Substitutions in a minibinder against a Plasmodium RESA N-terminal domain-containing protein

Target sequence: MSENKSTGKLLVSESIVCIKRYFDLHDATVVSINELIRIILHRSANPGAGFDEAGELEDLLKNELSYAFIKEYEAVKLALKDLKVCLDDMKRLKGSIQQIEDWAHAAGGAHSVIHSLRTFFKSALIHFRRDYRLKKKLHEALIHVDGACENEINRLQLMWKESPFLFTILHKYQVNKIIIEGKQFLQRAQRR

Starting binder sequence: MKIKEIDLKKFVELLLFARKFFADDDDDDLDAFDKIVISIAKENGSEKLLEWYLKNKNKSSKKK

Here is the predicted structure of the unmutated complex.
């Protein structure tokens, strides 16, 4: 029977890359969300109530703010699609890891890391999915938020920035430890 | 990196607010917020925080 040593190495490598990419994408979305919040608050400071002489300048400013909002809103939408790809990859990797865990014991060190990854995905994948769903809900809410409700806007921004389900993954499921274990395994596997 | 610098009450308040976005979702998703708060309260020995959260998560319930 062909050993799954090479398959286990690839699964560890792909898993670490996928997990890190999710957090990197999250960090990128925070930058865009900060800009969207700035635009929303700026729109409320410049209300378009009058159509007197200031109305022409006001219309030009509204068009520029609307374009800037749409640009950042679409950037976040694209990043959300990339987050979804990461989730789909994690789900596939979880399944692949479950299939080969019994065979990974023959690889010694790979058995330990494969088991750690299986345990991690079993516990954390649902939290990644919930983080993605929360971000989708917050993204949709940004269209309808009243710029005059600064407290609501600040809570939306803070909730995205802190991302409670990602906080749980970092704190409770010790994702950094899994990444370190995986990197160490891959370094040893390169030596033979 | 260990992250314990967030005000615990402020973080639990965020969980309560985020929970409202899942109001139409599965009970399992709603329970996930409760489990996070329980875990945080247990880890930090803050039963008062858990009591506050449980009281406020039911504020829209009027069947009682």
């Amino acid at each position: 029977m062909s050993e799954n040593k090479s398959t286990g190495k690839l699964l560890v490598s792909e898993s670490i890359v996928c997990i890190k990419r999710y957090f990197d994408l999250h960090d990128a979305t925070v930058v865009s969300i900060n800009e969207l919040i700035r635009i929303i608050l700026h729109r409320s400071a410049n209300p378009g109530a009058g159509f007197d002489e200031a109305g022409e300048l006001e219309d030009l400013l509204k068009n520029e703010l609307s374009y800037a909002f749409i640009k950042e809103y679409e950037a976040v939408k694209l990043a959300l699609k990339d987050l979804k790809v990461c989730l789909d990859d994690m789900k596939r990797l979880k399944g692949s890891i479950q299939q080969i865990e019994d065979w990974a014991h023959a690889a010694g060190g790979a058995h330990s890391v494969i088991h750690s990854l299986r345990t991690f995905f079993k516990s954390a994948l649902i939290h990644f999915r919930r983080d993605y769903r929360l971000k989708k809900k917050l993204h949709e809410a940004l269209i309808h938020v009243d710029g005059a409700c600064e407290n609501e806007i600040n809570r939306l921004q803070l909730m995205w920035k802190e991302s409670p389900f990602l906080f749980t993954i970092l704190h409770k499921y010790q994702v950094n430890k899994i990444i370190i274990e995986g990197k160490q395994f891959l370094q040893r596997a390169q030596r033979r | 990196m260990k992250i314990k610098e967030i005000d615990l009450k402020k973080f639990v308040e965020l969980l309560l607010f985020a929970r409202k976005f899942f109001a139409d979702d599965d009970d399992d998703d709603l329970d996930a917020f409760d489990k996070i708060v329980i875990s945080i309260a247990k880890e930090n020995g803050s039963e008062k925080l858990l009591e506050w959260y449980l009281k406020n998560k039911n504020k829209s319930s009027k069947k009682k």

All structures and outcomes here are computed predictions, not laboratory measurements.

Variant 1. Q: Are the binder substitutions p.Asp27Glu and p.Ile40Phe favourable for binding? A: Favourable, as predicted, and they become the running best. In helix 2, Ile40 has no steady partner, whereas the larger Phe40 ring lies against target Phe167, Thr168, His171 and Lys172. Loop residue 27 makes no lasting contact in either form, so the ring probably matters more, though neither is tested alone.

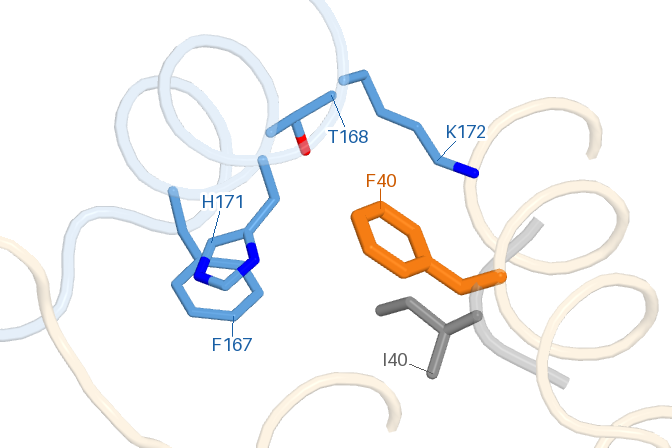
The p.Ile40Phe site with target Phe167, Thr168, His171 and Lys172 (old side chain gray, new orange, target residues blue). Here and below, any dashes link polar atoms that lie close in one sampled model; a bond that most other predictions lack is treated as absent in the text.

Variant 2. Q: Should I expect p.Ser39Asp, in helix 2, to boost binding? A: No, expect a decline, so Ser39 stays. Its hydrogen bond to target Lys172 becomes a salt bridge, but binder Phe40 loses target Thr168 and Lys172. The charge pair may not repay that lost packing.

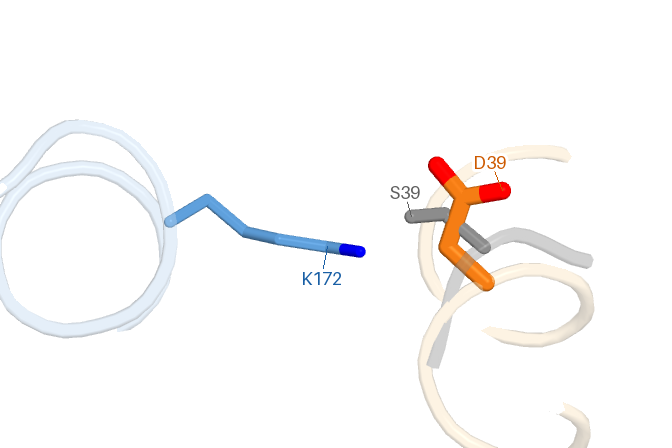
The p.Ser39Asp site with target Lys172.

Variant 3. Q: Any binding benefit from p.Glu43Gln, in helix 2? A: None; it is a predicted liability and is dropped. Neutral glutamine gives up the salt bridge to target Lys172, and binder Phe40 again loses target Thr168 and Lys172. Either loss could contribute.

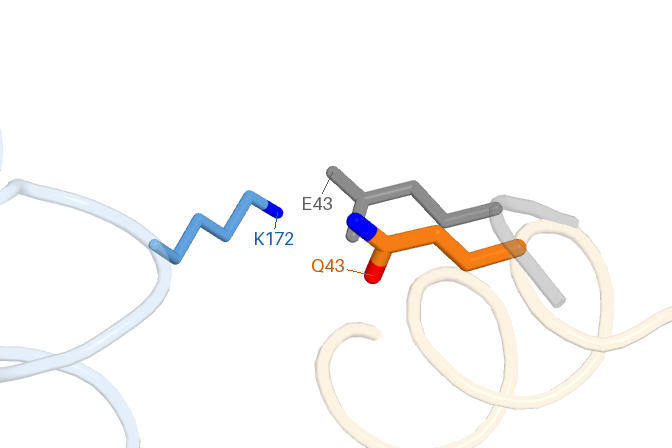
The p.Glu43Gln site with target Lys172.

Variant 4. Q: What do p.Phe21Trp and p.Phe40Tyr do to the interaction? A: They loosen it in the model and are discarded. In helix 1, Trp21 reaches target Ala141 but gives up Leu134, Leu156 and a backbone hydrogen bond to Lys137. Tyr40 loses target Thr168. Both sites may suit phenylalanine's smaller, wholly nonpolar ring, but the effects cannot be separated.

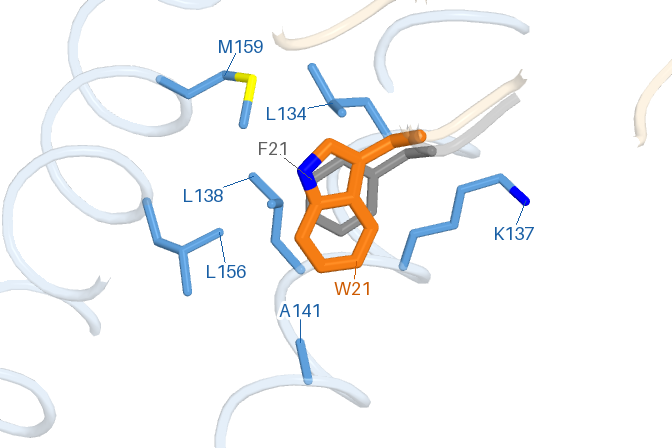
The p.Phe21Trp site with target Leu134, Lys137, Leu138, Ala141, Leu156 and Met159.

Variant 5. Q: Is p.Leu14His, in helix 1, likely to make the binder stickier? A: No, it is predicted to be less sticky, and Leu14 remains. Both residues touch target Leu158, Met159 and Glu162, although the binder's N-terminal contacts shift. A rigid, polar ring may fit this partly greasy surface poorly.

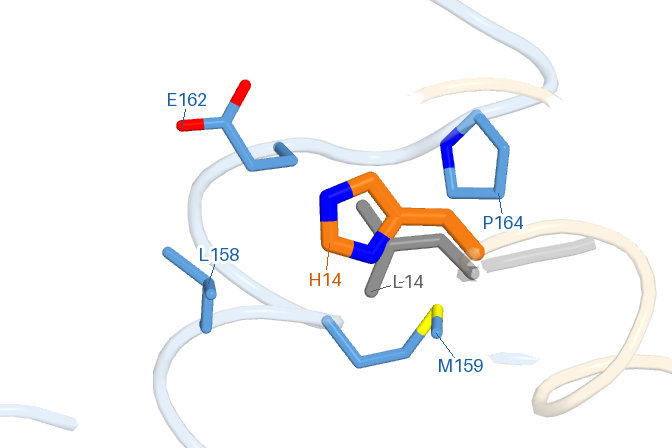
The p.Leu14His site with target Leu158, Met159, Glu162 and Pro164.

Variant 6. Q: Is p.Leu15Met, in helix 1, favourable for binding? A: It looks neutral in the prediction and is not adopted. Methionine keeps target Pro164 and stretches to Phe165, while binder Met1 and Ile6 lose contacts, perhaps cancelling the gain.

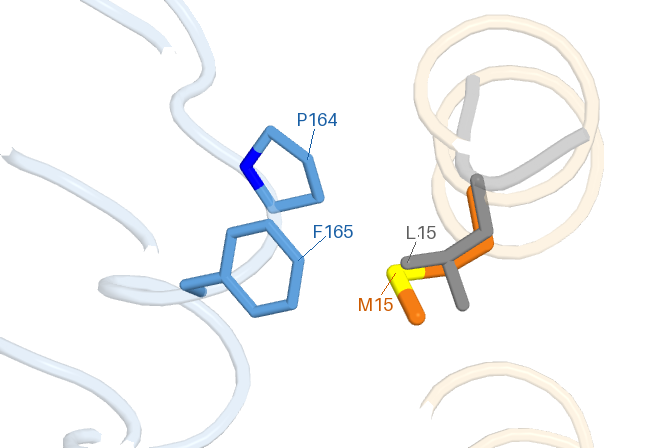
The p.Leu15Met site with target Pro164 and Phe165.

Variant 7. Q: Should I expect p.Phe17Met, in helix 1, to boost binding? A: No, expect little change; the running best stands. Methionine retains target Arg155 and Met159 but loses Leu156. A flexible hydrophobic chain apparently does about as well as the ring.

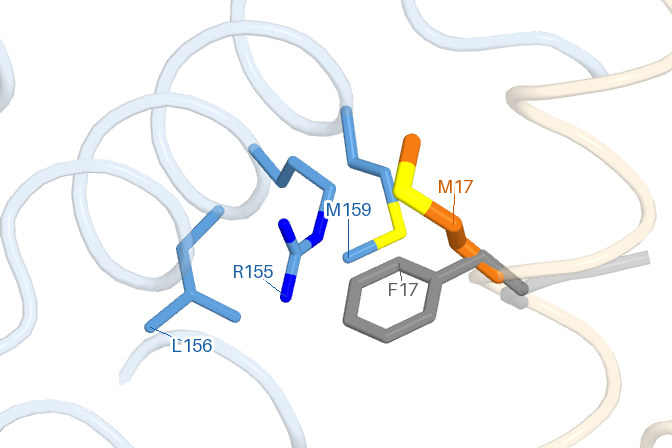
The p.Phe17Met site with target Arg155, Leu156 and Met159.

Variant 8. Q: Any binding benefit from p.Ile3Val, p.Leu14Thr and p.Ala18Val? A: Yes, a predicted benefit, giving a new running best. In the N-terminal loop, Ile3 only grazes target Asn176, whereas Val3 rests on Phe167 and His171. In helix 1, Thr14 adds target Pro164 to leucine's contacts, and Val18 adds Pro164 and Phe165 to alanine's Leu134 and Met159. Binder Lys10 also forms a salt bridge with target Glu162. Compact, branched side chains may let the helix sit snugly, but no single substitution can be credited.

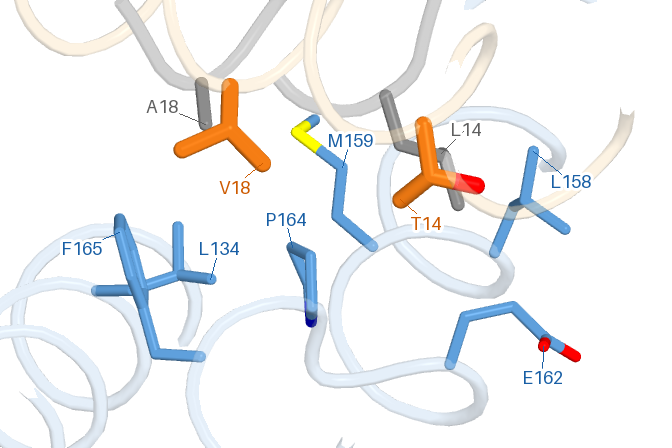
The p.Leu14Thr and p.Ala18Val sites with target Leu134, Leu158, Met159, Glu162, Pro164 and Phe165.

Variant 9. Q: What does p.Val18Ile do to the interaction? A: It loosens it greatly in the model, so Val18 stays. Despite being larger, isoleucine loses target Phe165. Binder Phe21 also loses target Leu134, and binder Val3 loses target Phe167. One extra carbon seems to overfill the site and disturb packing elsewhere.

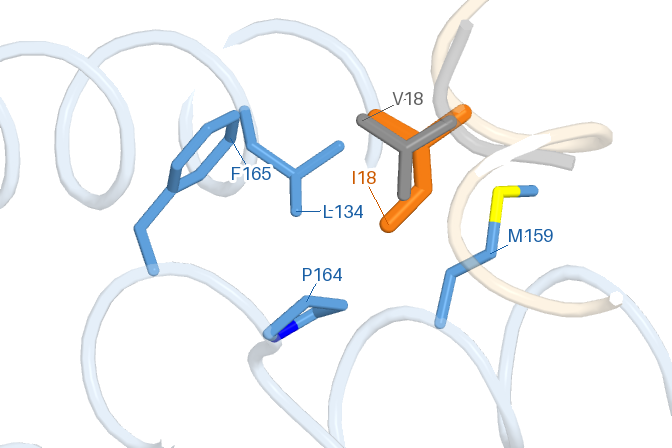
The p.Val18Ile site with target Leu134, Met159, Pro164 and Phe165.

Variant 10. Q: Is p.Phe17Met likely to make the current running best stickier? A: Yes, it is predicted to be stickier and is carried forward. Both side chains touch target Arg155, Leu158 and Met159, so the contacts do not explain the gain. Since this substitution is neutral in variant 7, its value seems to depend on neighbours such as binder Thr14 and Val18.

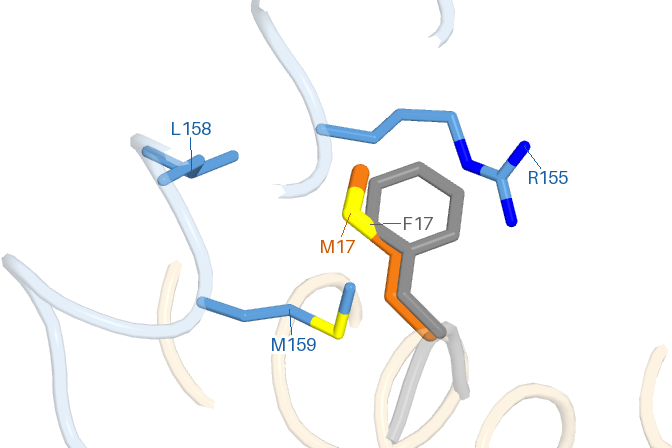
The p.Phe17Met site with target Arg155, Leu158 and Met159.

Variant 11. Q: Are p.Phe11Tyr, p.Ala32Glu and p.Phe40Leu favourable for binding? A: Strongly unfavourable in the prediction, and none is kept. Tyr11, in helix 1, adds target Glu162 to Pro164 and Phe167. In helix 2, Ala32 merely brushes target Arg130, while Glu32 packs there and hydrogen-bonds to His127. Leu40, however, holds only target Phe167, losing Thr168, His171 and Lys172. Removing the broad ring is a plausible cause, though it is not isolated.

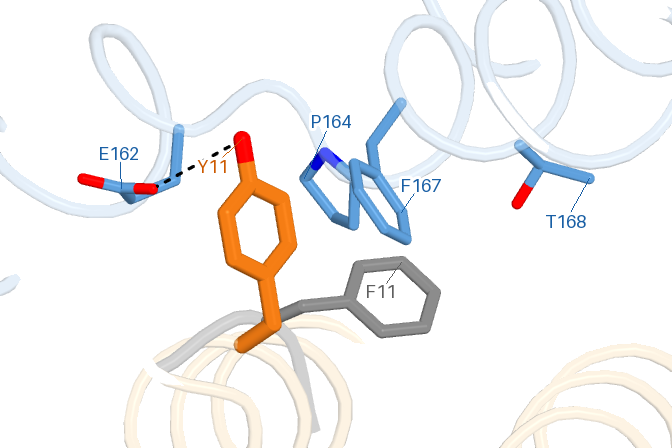
The p.Phe11Tyr site with target Glu162, Pro164, Phe167 and Thr168.

Variant 12. Q: Should I expect p.Glu43Gln to boost binding in the current design? A: No, expect about the same, and Glu43 is retained. Glutamine trades the salt bridge with target Lys172 for a hydrogen bond to the His171 backbone. Unlike in variant 3, binder Phe40 keeps its packing, which may explain the tolerance.

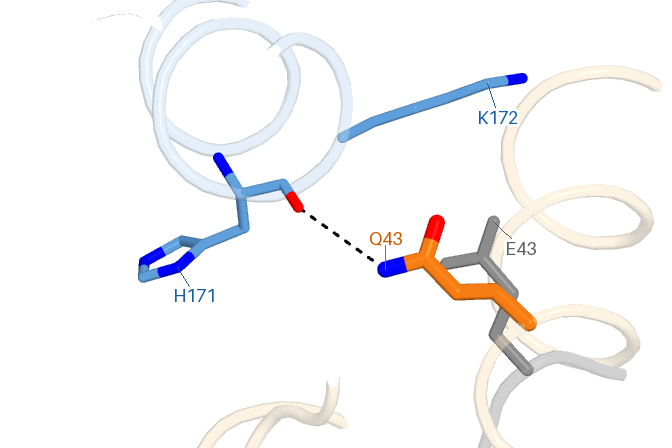
The p.Glu43Gln site with target His171 and Lys172.

Variant 13. Q: Any binding benefit from p.Met17Ala and p.Lys20Glu, both in helix 1? A: None; the pair is a predicted liability and is set aside. Glu20 forms a salt bridge with target Arg155, where lysine has no steady partner. But short Ala17 loses target Leu158, and binder Asp28 loses its bridge to target Arg133. These losses may outweigh the new charge pair.

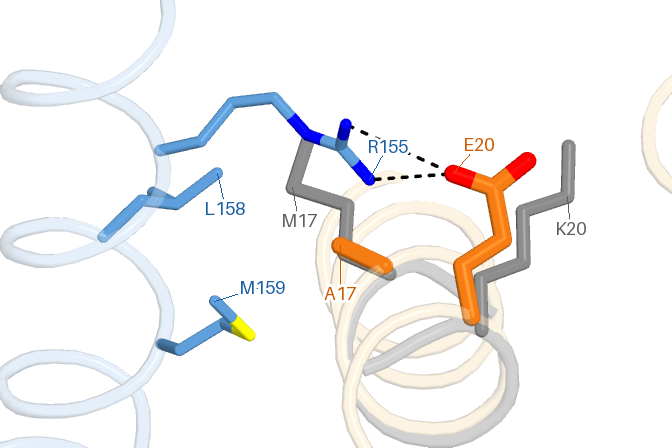
The p.Met17Ala and p.Lys20Glu sites with target Arg155, Leu158 and Met159.

Variant 14. Q: What do p.Met1Phe and p.Thr14Tyr do to the interaction? A: They loosen it sharply in the model and are rejected. N-terminal residue 1 has no stable contact either way. Tyr14 gains hydrogen bonds to the backbone of target Leu158 and Glu162, yet binder Lys10, Phe11 and Met17 lose packing against target Glu162, Pro164 and Leu158, respectively. The ring probably crowds its neighbours, consistent with the setback from His14.

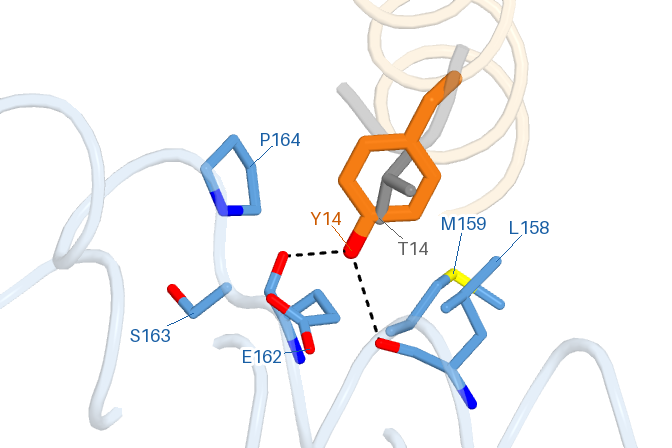
The p.Thr14Tyr site with target Leu158, Met159, Glu162, Ser163 and Pro164.

Variant 15. Q: Is p.Asp7Lys, in helix 1, likely to make the binder stickier? A: No, predicted binding is about unchanged, and Asp7 stays. Aspartate has no steady partner and lysine only skims target Phe167, so charge probably matters little at this peripheral position.

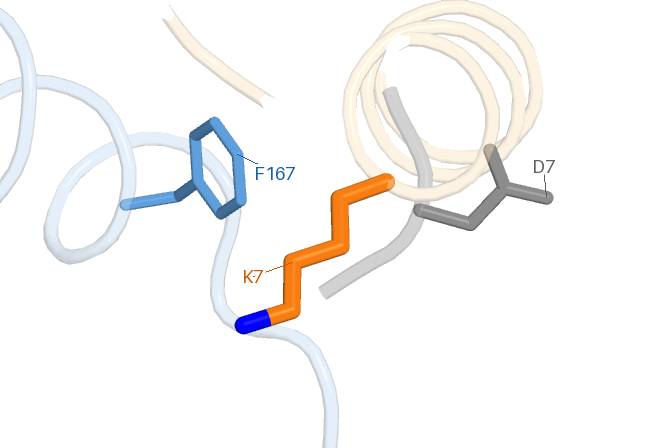
The p.Asp7Lys site with target Phe167.

Variant 16. Q: Is p.Ser39Asp favourable for binding in the current design? A: It is predicted to be neutral and is not taken up. Asp39 replaces serine's hydrogen bond with packing and a salt bridge to target Lys172, while binder Glu43 loses its own bridge. The lysine seems simply to change partners.

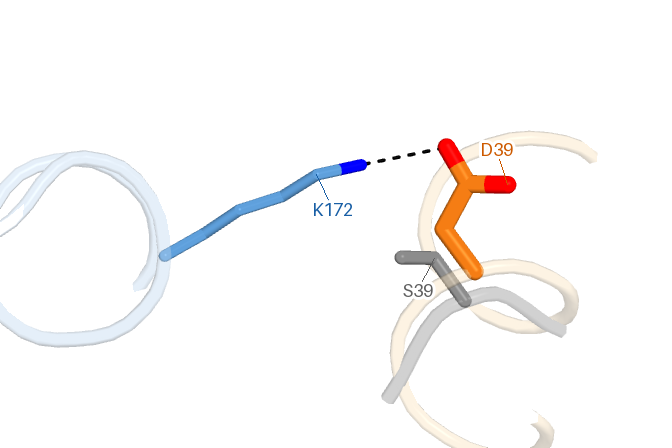
The p.Ser39Asp site with target Lys172.

Variant 17. Q: Should I expect p.Asp7Lys, p.Met17Ala and p.Glu47Gln to boost binding? A: No, expect a steep decline; the running best stands. Lys7 again skims target Phe167, and residue 47, in helix 3, has no steady contact before or after. Ala17 again loses target Leu158. With Lys7 neutral alone, suspicion falls on Ala17, though that one loss hardly explains so large a drop.

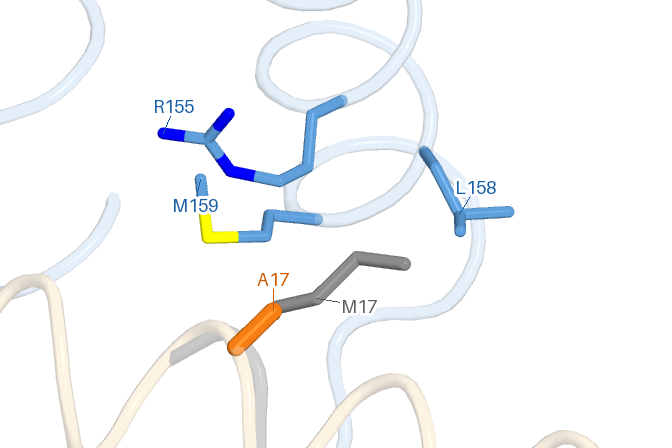
The p.Met17Ala site with target Arg155, Leu158 and Met159.

Variant 18. Q: Any binding benefit from p.Leu15Met in the current design? A: Yes, a predicted benefit, and it becomes the running best. Methionine again extends from target Pro164 to Phe165, and binder Met1 gains target His171. Unlike in variant 6, no contacts are lost, which may let the longer reach pay off.

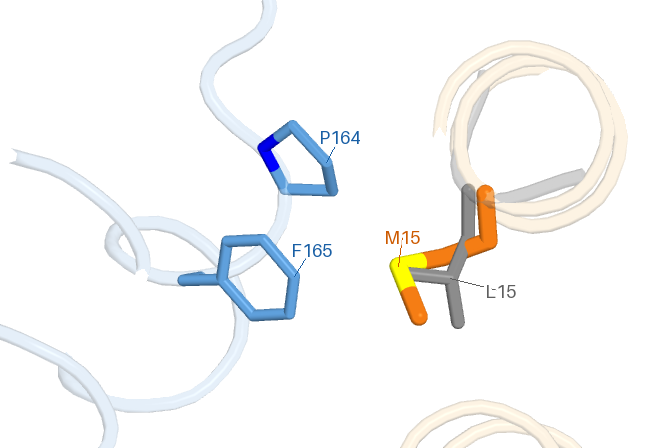
The p.Leu15Met site with target Pro164 and Phe165.

The best design overall is variant 18, with a confidently modelled interface and far better predicted binding than the start. It carries p.Ile3Val, p.Leu14Thr, p.Leu15Met, p.Phe17Met, p.Ala18Val, p.Asp27Glu and p.Ile40Phe.

Final binder sequence: MKVKEIDLKKFVETMLMVRKFFADDDEDDLDAFDKIVISFAKENGSEKLLEWYLKNKNKSSKKK

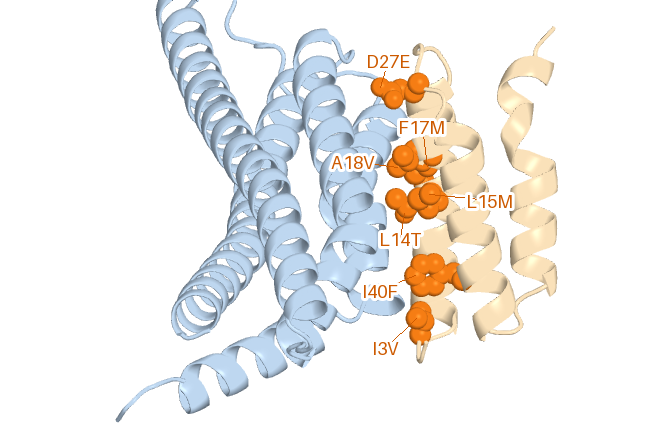
The whole final complex, with the target pale blue, the binder pale orange and side chains that differ from the start as orange spheres.

What does this target want from a binder? The predictions favour closely fitted, mostly hydrophobic packing. In binder helix 1, compact Thr14 and Val18 sit against target Met159 and Pro164, while flexible Met15 and Met17 reach target Phe165 and Leu158, respectively. Binder Phe11, Phe21 and Phe22 supply aromatic surface, with Phe21 covering the target patch around Leu134, Leu138 and Leu156. In helix 2, the predictions favour a phenylalanine at 40, spanning target Phe167, Thr168, His171 and Lys172. Around this packing, acidic binder residues 25, 27, 29 and 43 pair with target Lys137, Arg133, Arg130 and Lys172, respectively.

The predictions argue against isoleucine at binder position 18 and rings at 14. Less certainly, because they appear only in combinations, they disfavour alanine at 17, tryptophan at 21, and leucine or tyrosine at 40. New salt bridges and hydrogen bonds bring no predicted gain when they come at the expense of established packing.